# Reshaping a nanobody against an Actinomadura carrier domain

The surface we are looking at belongs to a carrier domain-containing protein from Actinomadura. Our starting nanobody covers a helical stretch where greasy and charged side chains sit together, along with a neighboring patch that bears an arginine. Every structure here is predicted, and every verdict on binding comes from evaluating those models rather than from measurement.

The target: MLTRDQIFETLKDNLHLISEETRGKEISEDASLAEYGTDSLELIEVASRTMKQLNVKVPRTEVSKIDSIGELVTLFEKAAHKD

The starting nanobody: QVQLVESGGGLVQAGGSLRLSCAVSGRTFSTYNVGWFRQAPGKEREFVATIFWSDGIALYADSVKGRFTISRDTAKNMVFLQMNSLKIEDTALYYCAVGDDDLATSPSNEEEYDYWGQGTQVTVSS

Computed backbone of the complex, before any changes:
């Protein structure tokens, strides 16, 4: 079963991979993605890669609405635990 | 098996507008994304915009945000690129391409697109 911590670590790794401006920075769940300079294209790429790695599907329309990494973790957590 | 035909290119003055069309025919994925890429002479082909067929989410390169709009007509199996406020640096051969939405993780990466059109020339003059 996927835990919140596992989802968060995976999202962080993908964010560091895809969004150059986040590399070497500590990523807080509460921080705004805009403060890291992450744009909509990068956000969708991070989410899409994470969906494949964790085998979890999250609607892109919901991803496009989030403002922080913590909100994204919550979307994945809810999607992973729907049964 | 998939054919892509671009149209709508041409010569336009800086500040002007053009609308490119991409007709998608043949057998394709059940869900897909359609991207536009462009290549100026002597340069690498670069990402312009993509649209996901299932939800209509559109993504853009920074260089075209606010000026270009990608859209789809699901009934006609067509994708459009509305290009406003054109600049000389927008001069390029514009390609549409189709990739598998379910497999895509980087819609800006041309390697994730399996089928490509022949390109339509856009030339912006001063």

Numbering runs sequentially along each chain, without an antibody scheme. Substitutions are always in the nanobody, and each design is compared with the parent sequence, meaning the best one so far.

## 1. P107D

We begin with P107D, which is predicted to be very harmful. Pro107, in CDR3, rests against the target's Glu45, and with aspartate the model finds no reliable pose. A carboxylate probably repels that glutamate, and the loop also loses proline's rigidity.

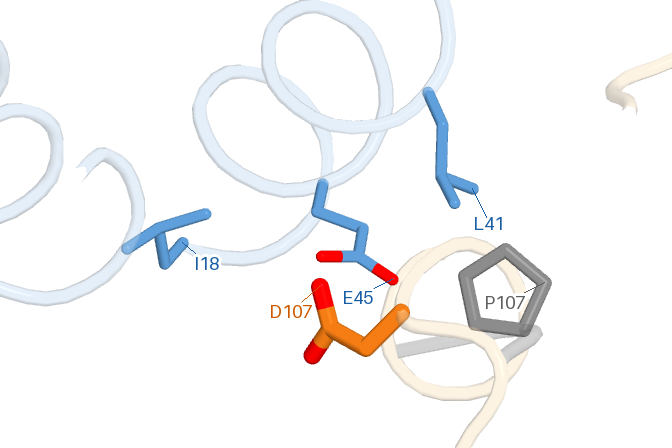
P107D overlaid on the parent's pose near target Leu41 and Glu45, with the old side chain gray, the new one orange and target residues blue. The close-ups each come from a single predicted structure, whose polar contacts are dashed; a bond that most other predictions lack is treated as absent in the text.

## 2. D102Q

D102Q is predicted to be harmless, with no real gain either. Asp102 in CDR3 only grazes the target's Lys52, and glutamine makes no lasting contact, so this charge seems to matter little. We keep the parent sequence.

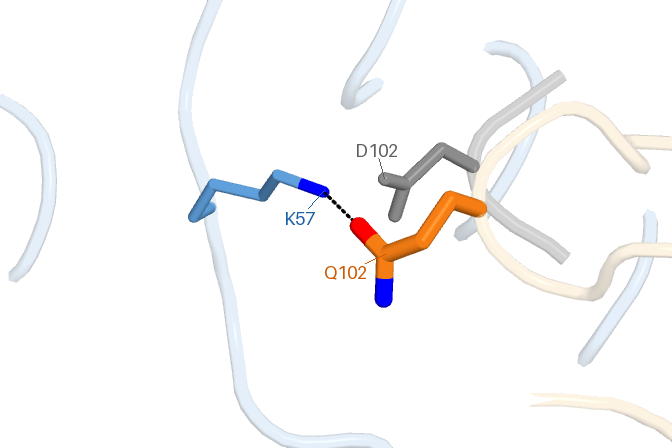
D102Q with target Lys57.

## 3. D55E, D101E and T105R

With D55E, D101E and T105R together, predicted affinity falls sharply. Asp55 in CDR2 and Asp101 in CDR3 form salt bridges with the target's Arg60, while Thr105 in CDR3 lies against its Ser48, Arg49 and Lys52. No dependable pose remains. Longer acids might misplace the bridges, and arginine would face positive neighbors, but we cannot separate these effects.

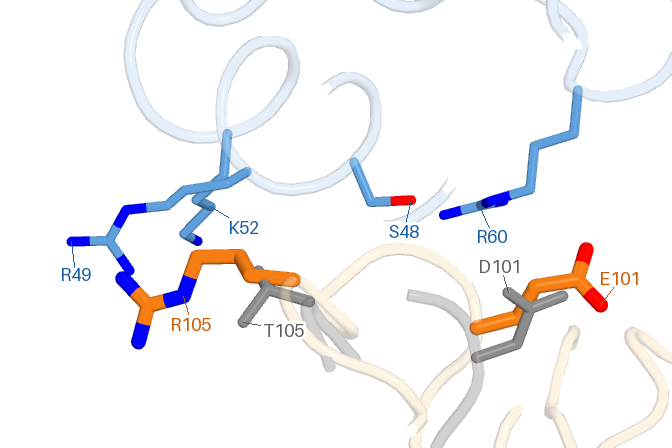
T105R and D101E with target Ser48, Arg49, Lys52 and Arg60.

## 4. D55Q, S106A and S108K

The combination of D55Q, S106A and S108K comes out far behind in the prediction. Glutamine removes the charge that pairs with target Arg60, and both CDR3 serines give up the hydroxyls suited to hydrogen bonding with target Glu45. The placement becomes uncertain, and any of these changes could be responsible.

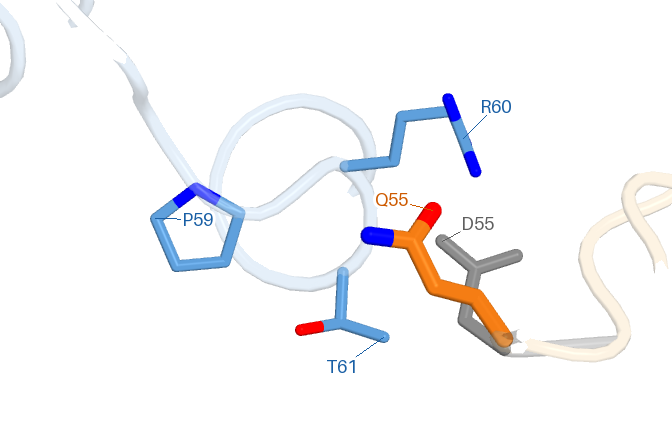
D55Q overlaid on the parent's pose beside target Pro59, Arg60 and Thr61.

## 5. I57Y

I57Y is computed to be unfavorable. Ile57 in CDR2 sits against the target's Arg60 and Thr61, whereas the tyrosine version cannot be placed with confidence. The larger ring may crowd this edge of the interface.

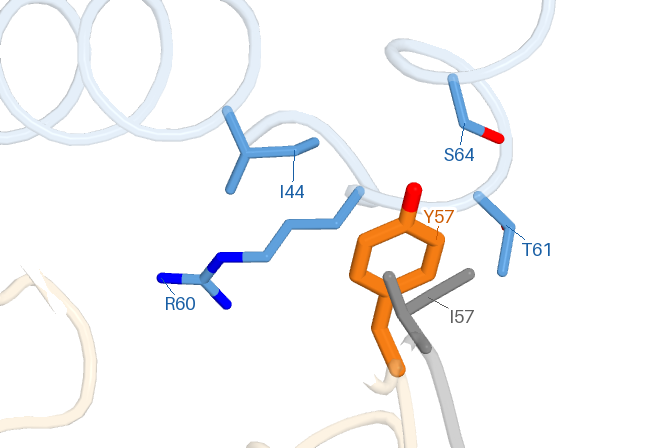
I57Y with target Ile44, Arg60, Thr61 and Ser64.

## 6. S106K

S106K is predicted to diminish binding severely. Ser106 hydrogen bonds to the target's Glu45, so lysine might seem a natural partner, yet the model settles on no convincing complex. I would infer that this spot needs a short polar group more than an opposite charge.

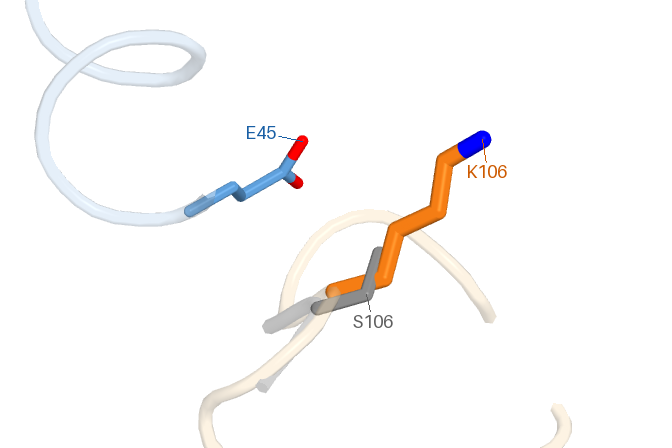
S106K with target Glu45.

## 7. T31I, N33D and P107V

T31I, N33D and P107V are jointly predicted to be very harmful. Thr31 and Asn33, in CDR1, have no stable contact with the target, while Pro107 leans on its Glu45. The pose is again unreliable. Losing proline's backbone constraint would fit both this design and P107D, though the CDR1 substitutions may contribute.

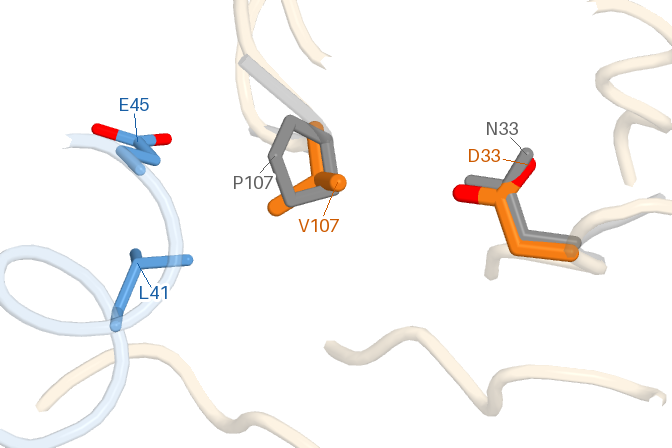
P107V and N33D overlaid on the parent's pose near target Leu41 and Glu45.

## 8. D55Y

For D55Y, predicted affinity drops steeply. Asp55 pairs with target Arg60 and touches Thr61. A bulky, neutral tyrosine cannot make that salt bridge, which plausibly explains why no clear docking emerges.

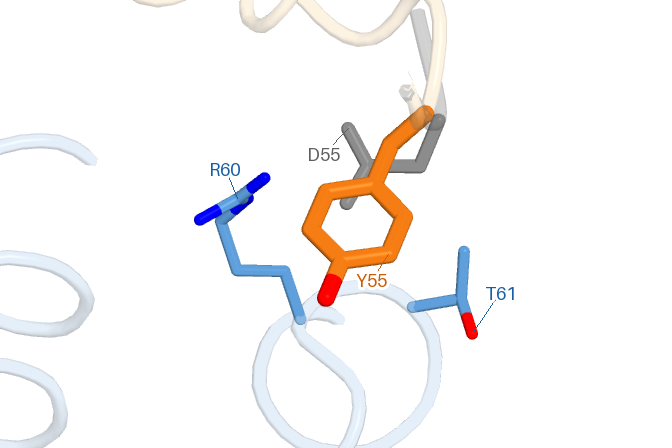
D55Y overlaid on the parent's pose beside target Arg60 and Thr61.

## 9. L59R, T105W and S106R

L59R, T105W and S106R come out well behind in the prediction, by a large margin. Leu59 in CDR2 covers the target's Ser40, Leu41 and Ile44, a mostly greasy patch poorly suited to arginine. Positions 105 and 106 also grow much bulkier against the target helix. With no trustworthy pose, we cannot assign the blame.

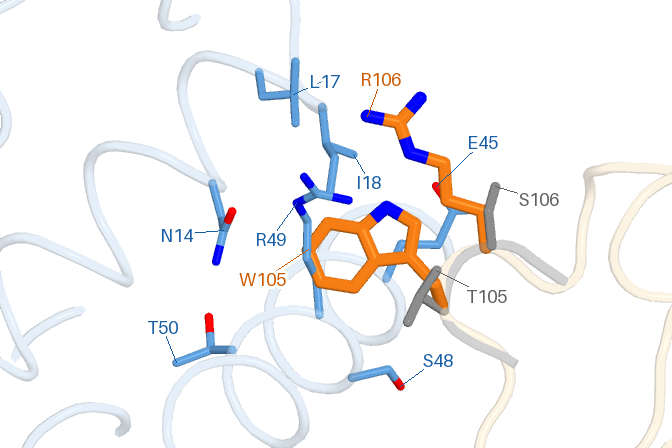
T105W and S106R overlaid on the parent's pose near target Glu45, Ser48 and Arg49.

## 10. S108E

S108E is computed to be strongly unfavorable. Ser108 touches the target's Leu41 and hydrogen bonds to its Glu45. Glutamate replaces a small donor with a longer, like-charged group, a likely reason the model loses confidence in the complex.

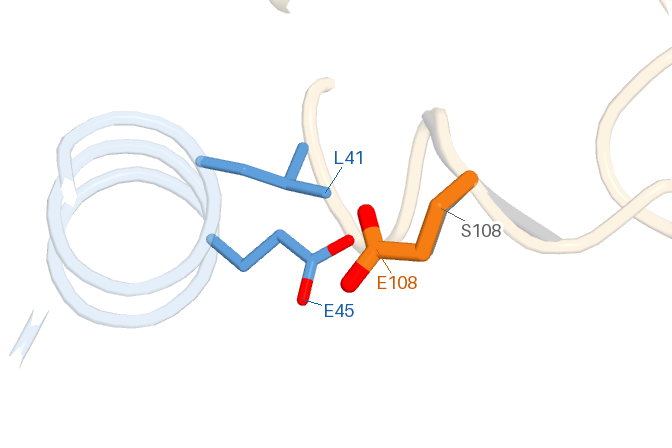
S108E overlaid on the parent's pose near target Leu41 and Glu45.

## 11. D55W

D55W is predicted to diminish binding greatly. Like tyrosine, tryptophan gives up the salt bridge to target Arg60 and yields no settled pose. Aromatic surface apparently cannot stand in for this small acid.

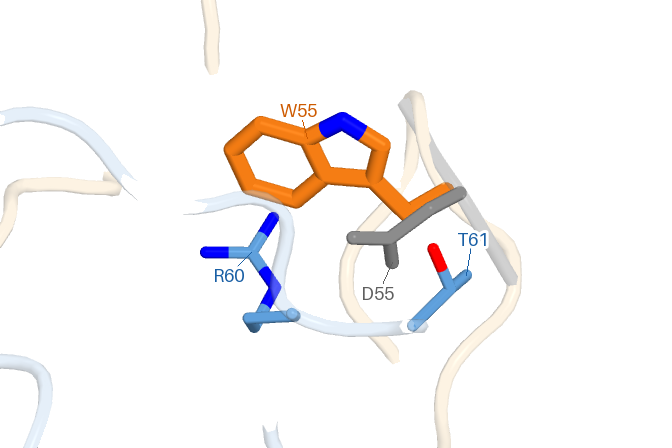
D55W overlaid on the parent's pose beside target Arg60 and Thr61.

## 12. Y32A

Y32A is predicted to boost binding. Neither tyrosine nor alanine at this CDR1 position holds a contact with the target, and the differences appear in CDR3. The backbone of Asp102 now hydrogen bonds to target Lys57, and Ala104 settles against target Met51 and Lys52. Meanwhile, Thr105 leaves target Lys52 and Ser108 stops packing on target Leu41.

Removing the ring may give CDR3 room to reseat itself. This design becomes the parent sequence.

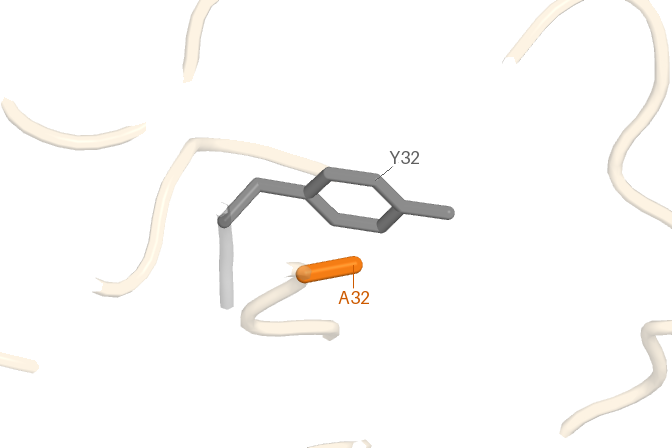
Y32A, with no target residue close enough to draw.

## 13. D55E

D55E on its own is predicted to be very harmful. The charge facing target Arg60 is preserved, yet one extra methylene leaves the model without a credible pose. Taken with the other replacements, this suggests that aspartate's length matters, and that charge alone is insufficient.

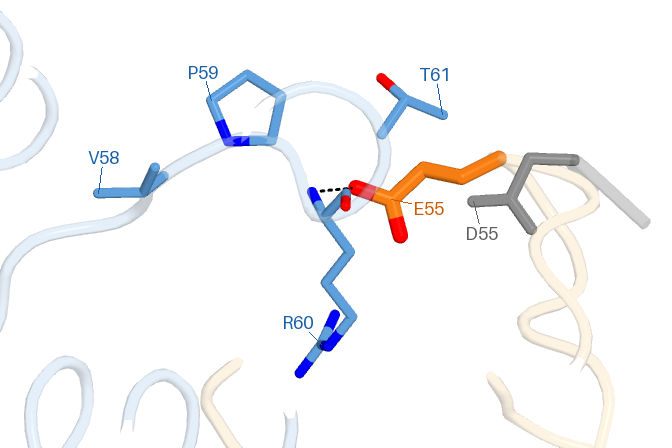
D55E with target Val58, Pro59, Arg60 and Thr61.

## 14. L103N

Predicted affinity falls with L103N. Leu103 in CDR3 lies against the target's Lys57, whereas asparagine merely brushes its Lys52. The contacts that Asp102 and Ala104 gained with Y32A disappear, while Thr105 and Ser108 return to target Arg49 and Leu41, respectively. A hydrophobic side chain at 103 seems to help hold the loop in its newer seat.

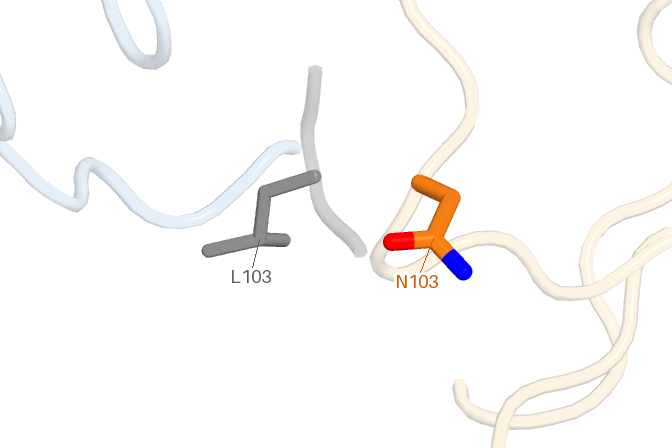
L103N, with the parent overlaid on the new pose and no target residue close enough to draw.

## 15. N33D, S106Y and S108T

Together, N33D, S106Y and S108T are computed to be highly unfavorable. Asn33 has no regular target partner, but both serines hydrogen bond to target Glu45. Tyrosine and threonine retain hydroxyls, and still the placement is doubtful. Added bulk may spoil the geometry, although the new CDR1 charge could also matter.

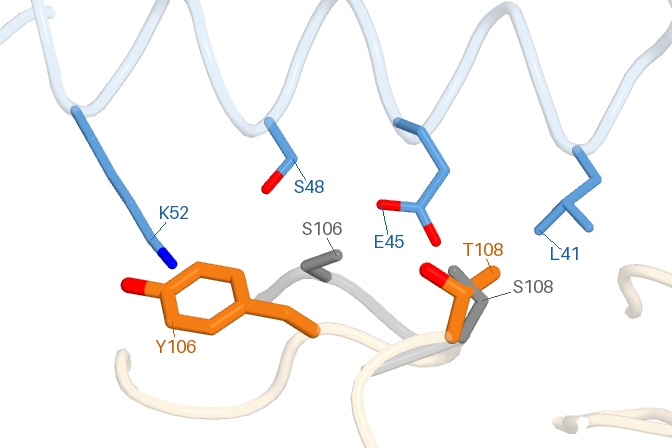
S106Y and S108T overlaid on the parent's pose near target Leu41, Glu45, Ser48 and Lys52.

## 16. L103V, A104T and T105G

L103V, A104T and T105G land far behind in the prediction. In the parent, Leu103 touches target Lys57, Ala104 nestles against target Met51, Lys52 and Lys57, and the backbones of 104 and 105 hydrogen bond to target Ser48. No firm pose survives. A shorter hydrophobe, a branched residue in a snug spot and a flexible glycine could each disturb this arrangement.

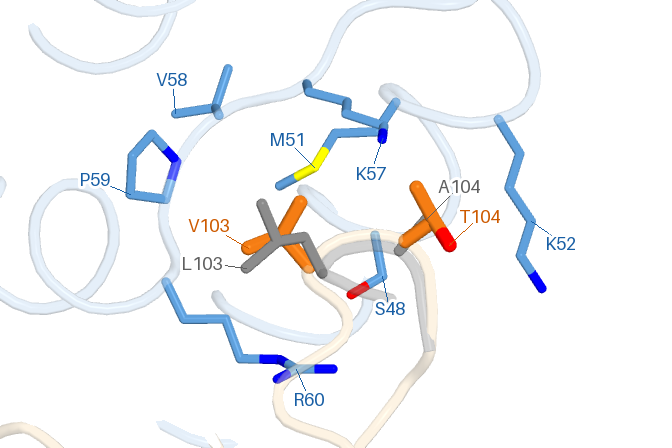
A104T and L103V with target Ser48, Met51, Lys52, Lys57 and Arg60.

## 17. E112G

E112G is predicted to be helpful. That may surprise you, since Glu112 in CDR3 forms a salt bridge with target Lys52, and glycine makes no persistent contact. Elsewhere, Ser54 gains a hydrogen bond to target Arg60, and Leu103 reaches target Ile44 and bonds through its backbone to Ser48. Asp55 leaves target Thr61, and Ile57 leaves both Arg60 and Thr61.

Perhaps a freer loop fits well enough to outweigh the lost bridge. We carry E112G forward alongside Y32A.

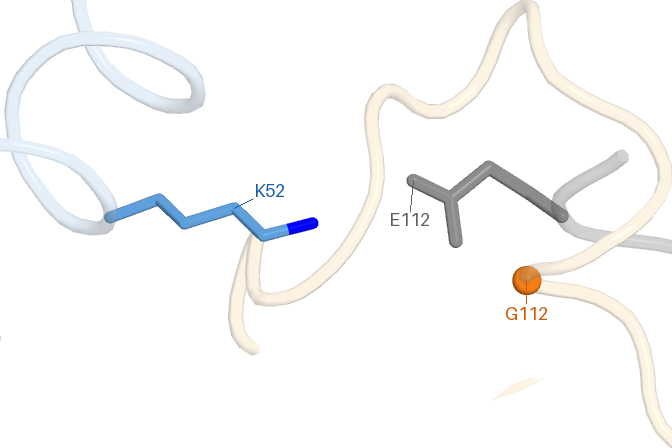
E112G with target Lys52.

## 18. F52Y, L103W and T105I

The trio F52Y, L103W and T105I comes out ahead in the prediction. Tyr52 in CDR2 rests on target Arg60, as phenylalanine did. The pose shifts: where Leu103 met target Ile44, Ser48, Met51 and Arg60, tryptophan spreads across Met51, Lys57, Val58 and Pro59. Ile105 makes only glancing contact, as threonine did.

The backbones of Asp102 and Ala104 now hydrogen bond to those of target Arg60 and Val58, respectively. Ala104 also gains target Met51, while Leu59 loses target Ile44. The broad indole looks well suited to its largely nonpolar patch, but no substitution is isolated here, so all three are kept and share the credit.

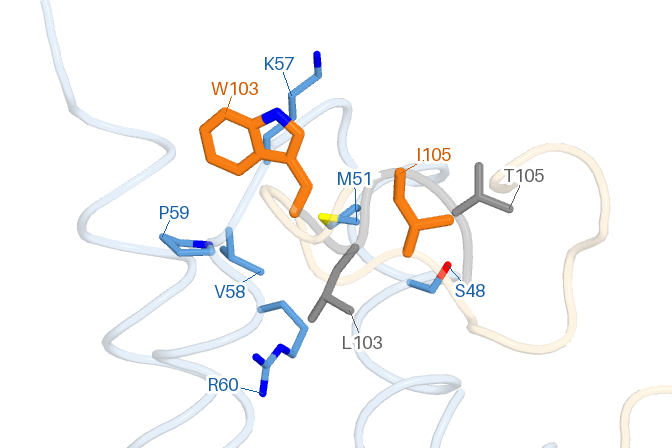
L103W and T105I, with the parent overlaid on the new pose, near target Met51, Lys57, Val58 and Pro59.

## What this target wants

The best design carries Y32A, F52Y, L103W, T105I and E112G. It comes out far ahead of the start in the prediction, with a confidently modelled interface.

Its sequence: QVQLVESGGGLVQAGGSLRLSCAVSGRTFSTANVGWFRQAPGKEREFVATIYWSDGIALYADSVKGRFTISRDTAKNMVFLQMNSLKIEDTALYYCAVGDDDWAISPSNEEGYDYWGQGTQVTVSS

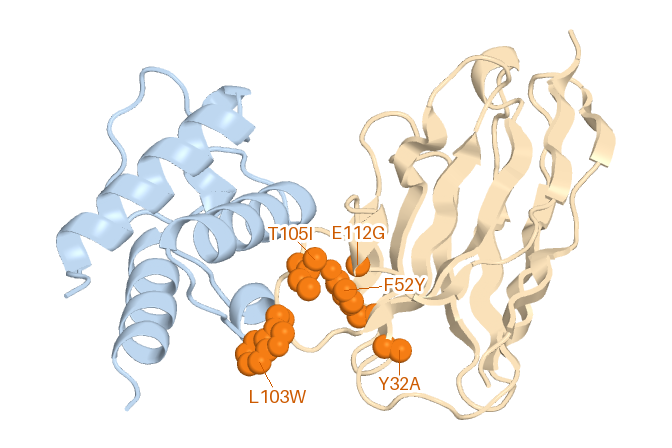
The final complex, with the target pale blue, the nanobody pale orange and the substituted side chains as orange spheres.

The predictions favor surrounding the target's Arg60 with aspartates at binder positions 55 and 101 and an aromatic ring at 52. They favor a large hydrophobe at 103 and a small alanine at 104 against the target's Met51 region, where CDR3 can pair backbone to backbone with Val58 and Arg60. Binder Phe47, Leu59 and Pro107 cover target Leu41, and framework Lys65 pairs with target Asp39, though Phe47 and Lys65 are never varied.

The models also prefer small residues at 32 and 112, apparently for their indirect effect on CDR3. They disfavor lengthening or neutralizing Asp55, tyrosine at 57, asparagine at 103, and acids at 107 or 108 near target Glu45. The serines at 106 and 108 are best kept small, since even an opposite charge at 106 is predicted to diminish binding.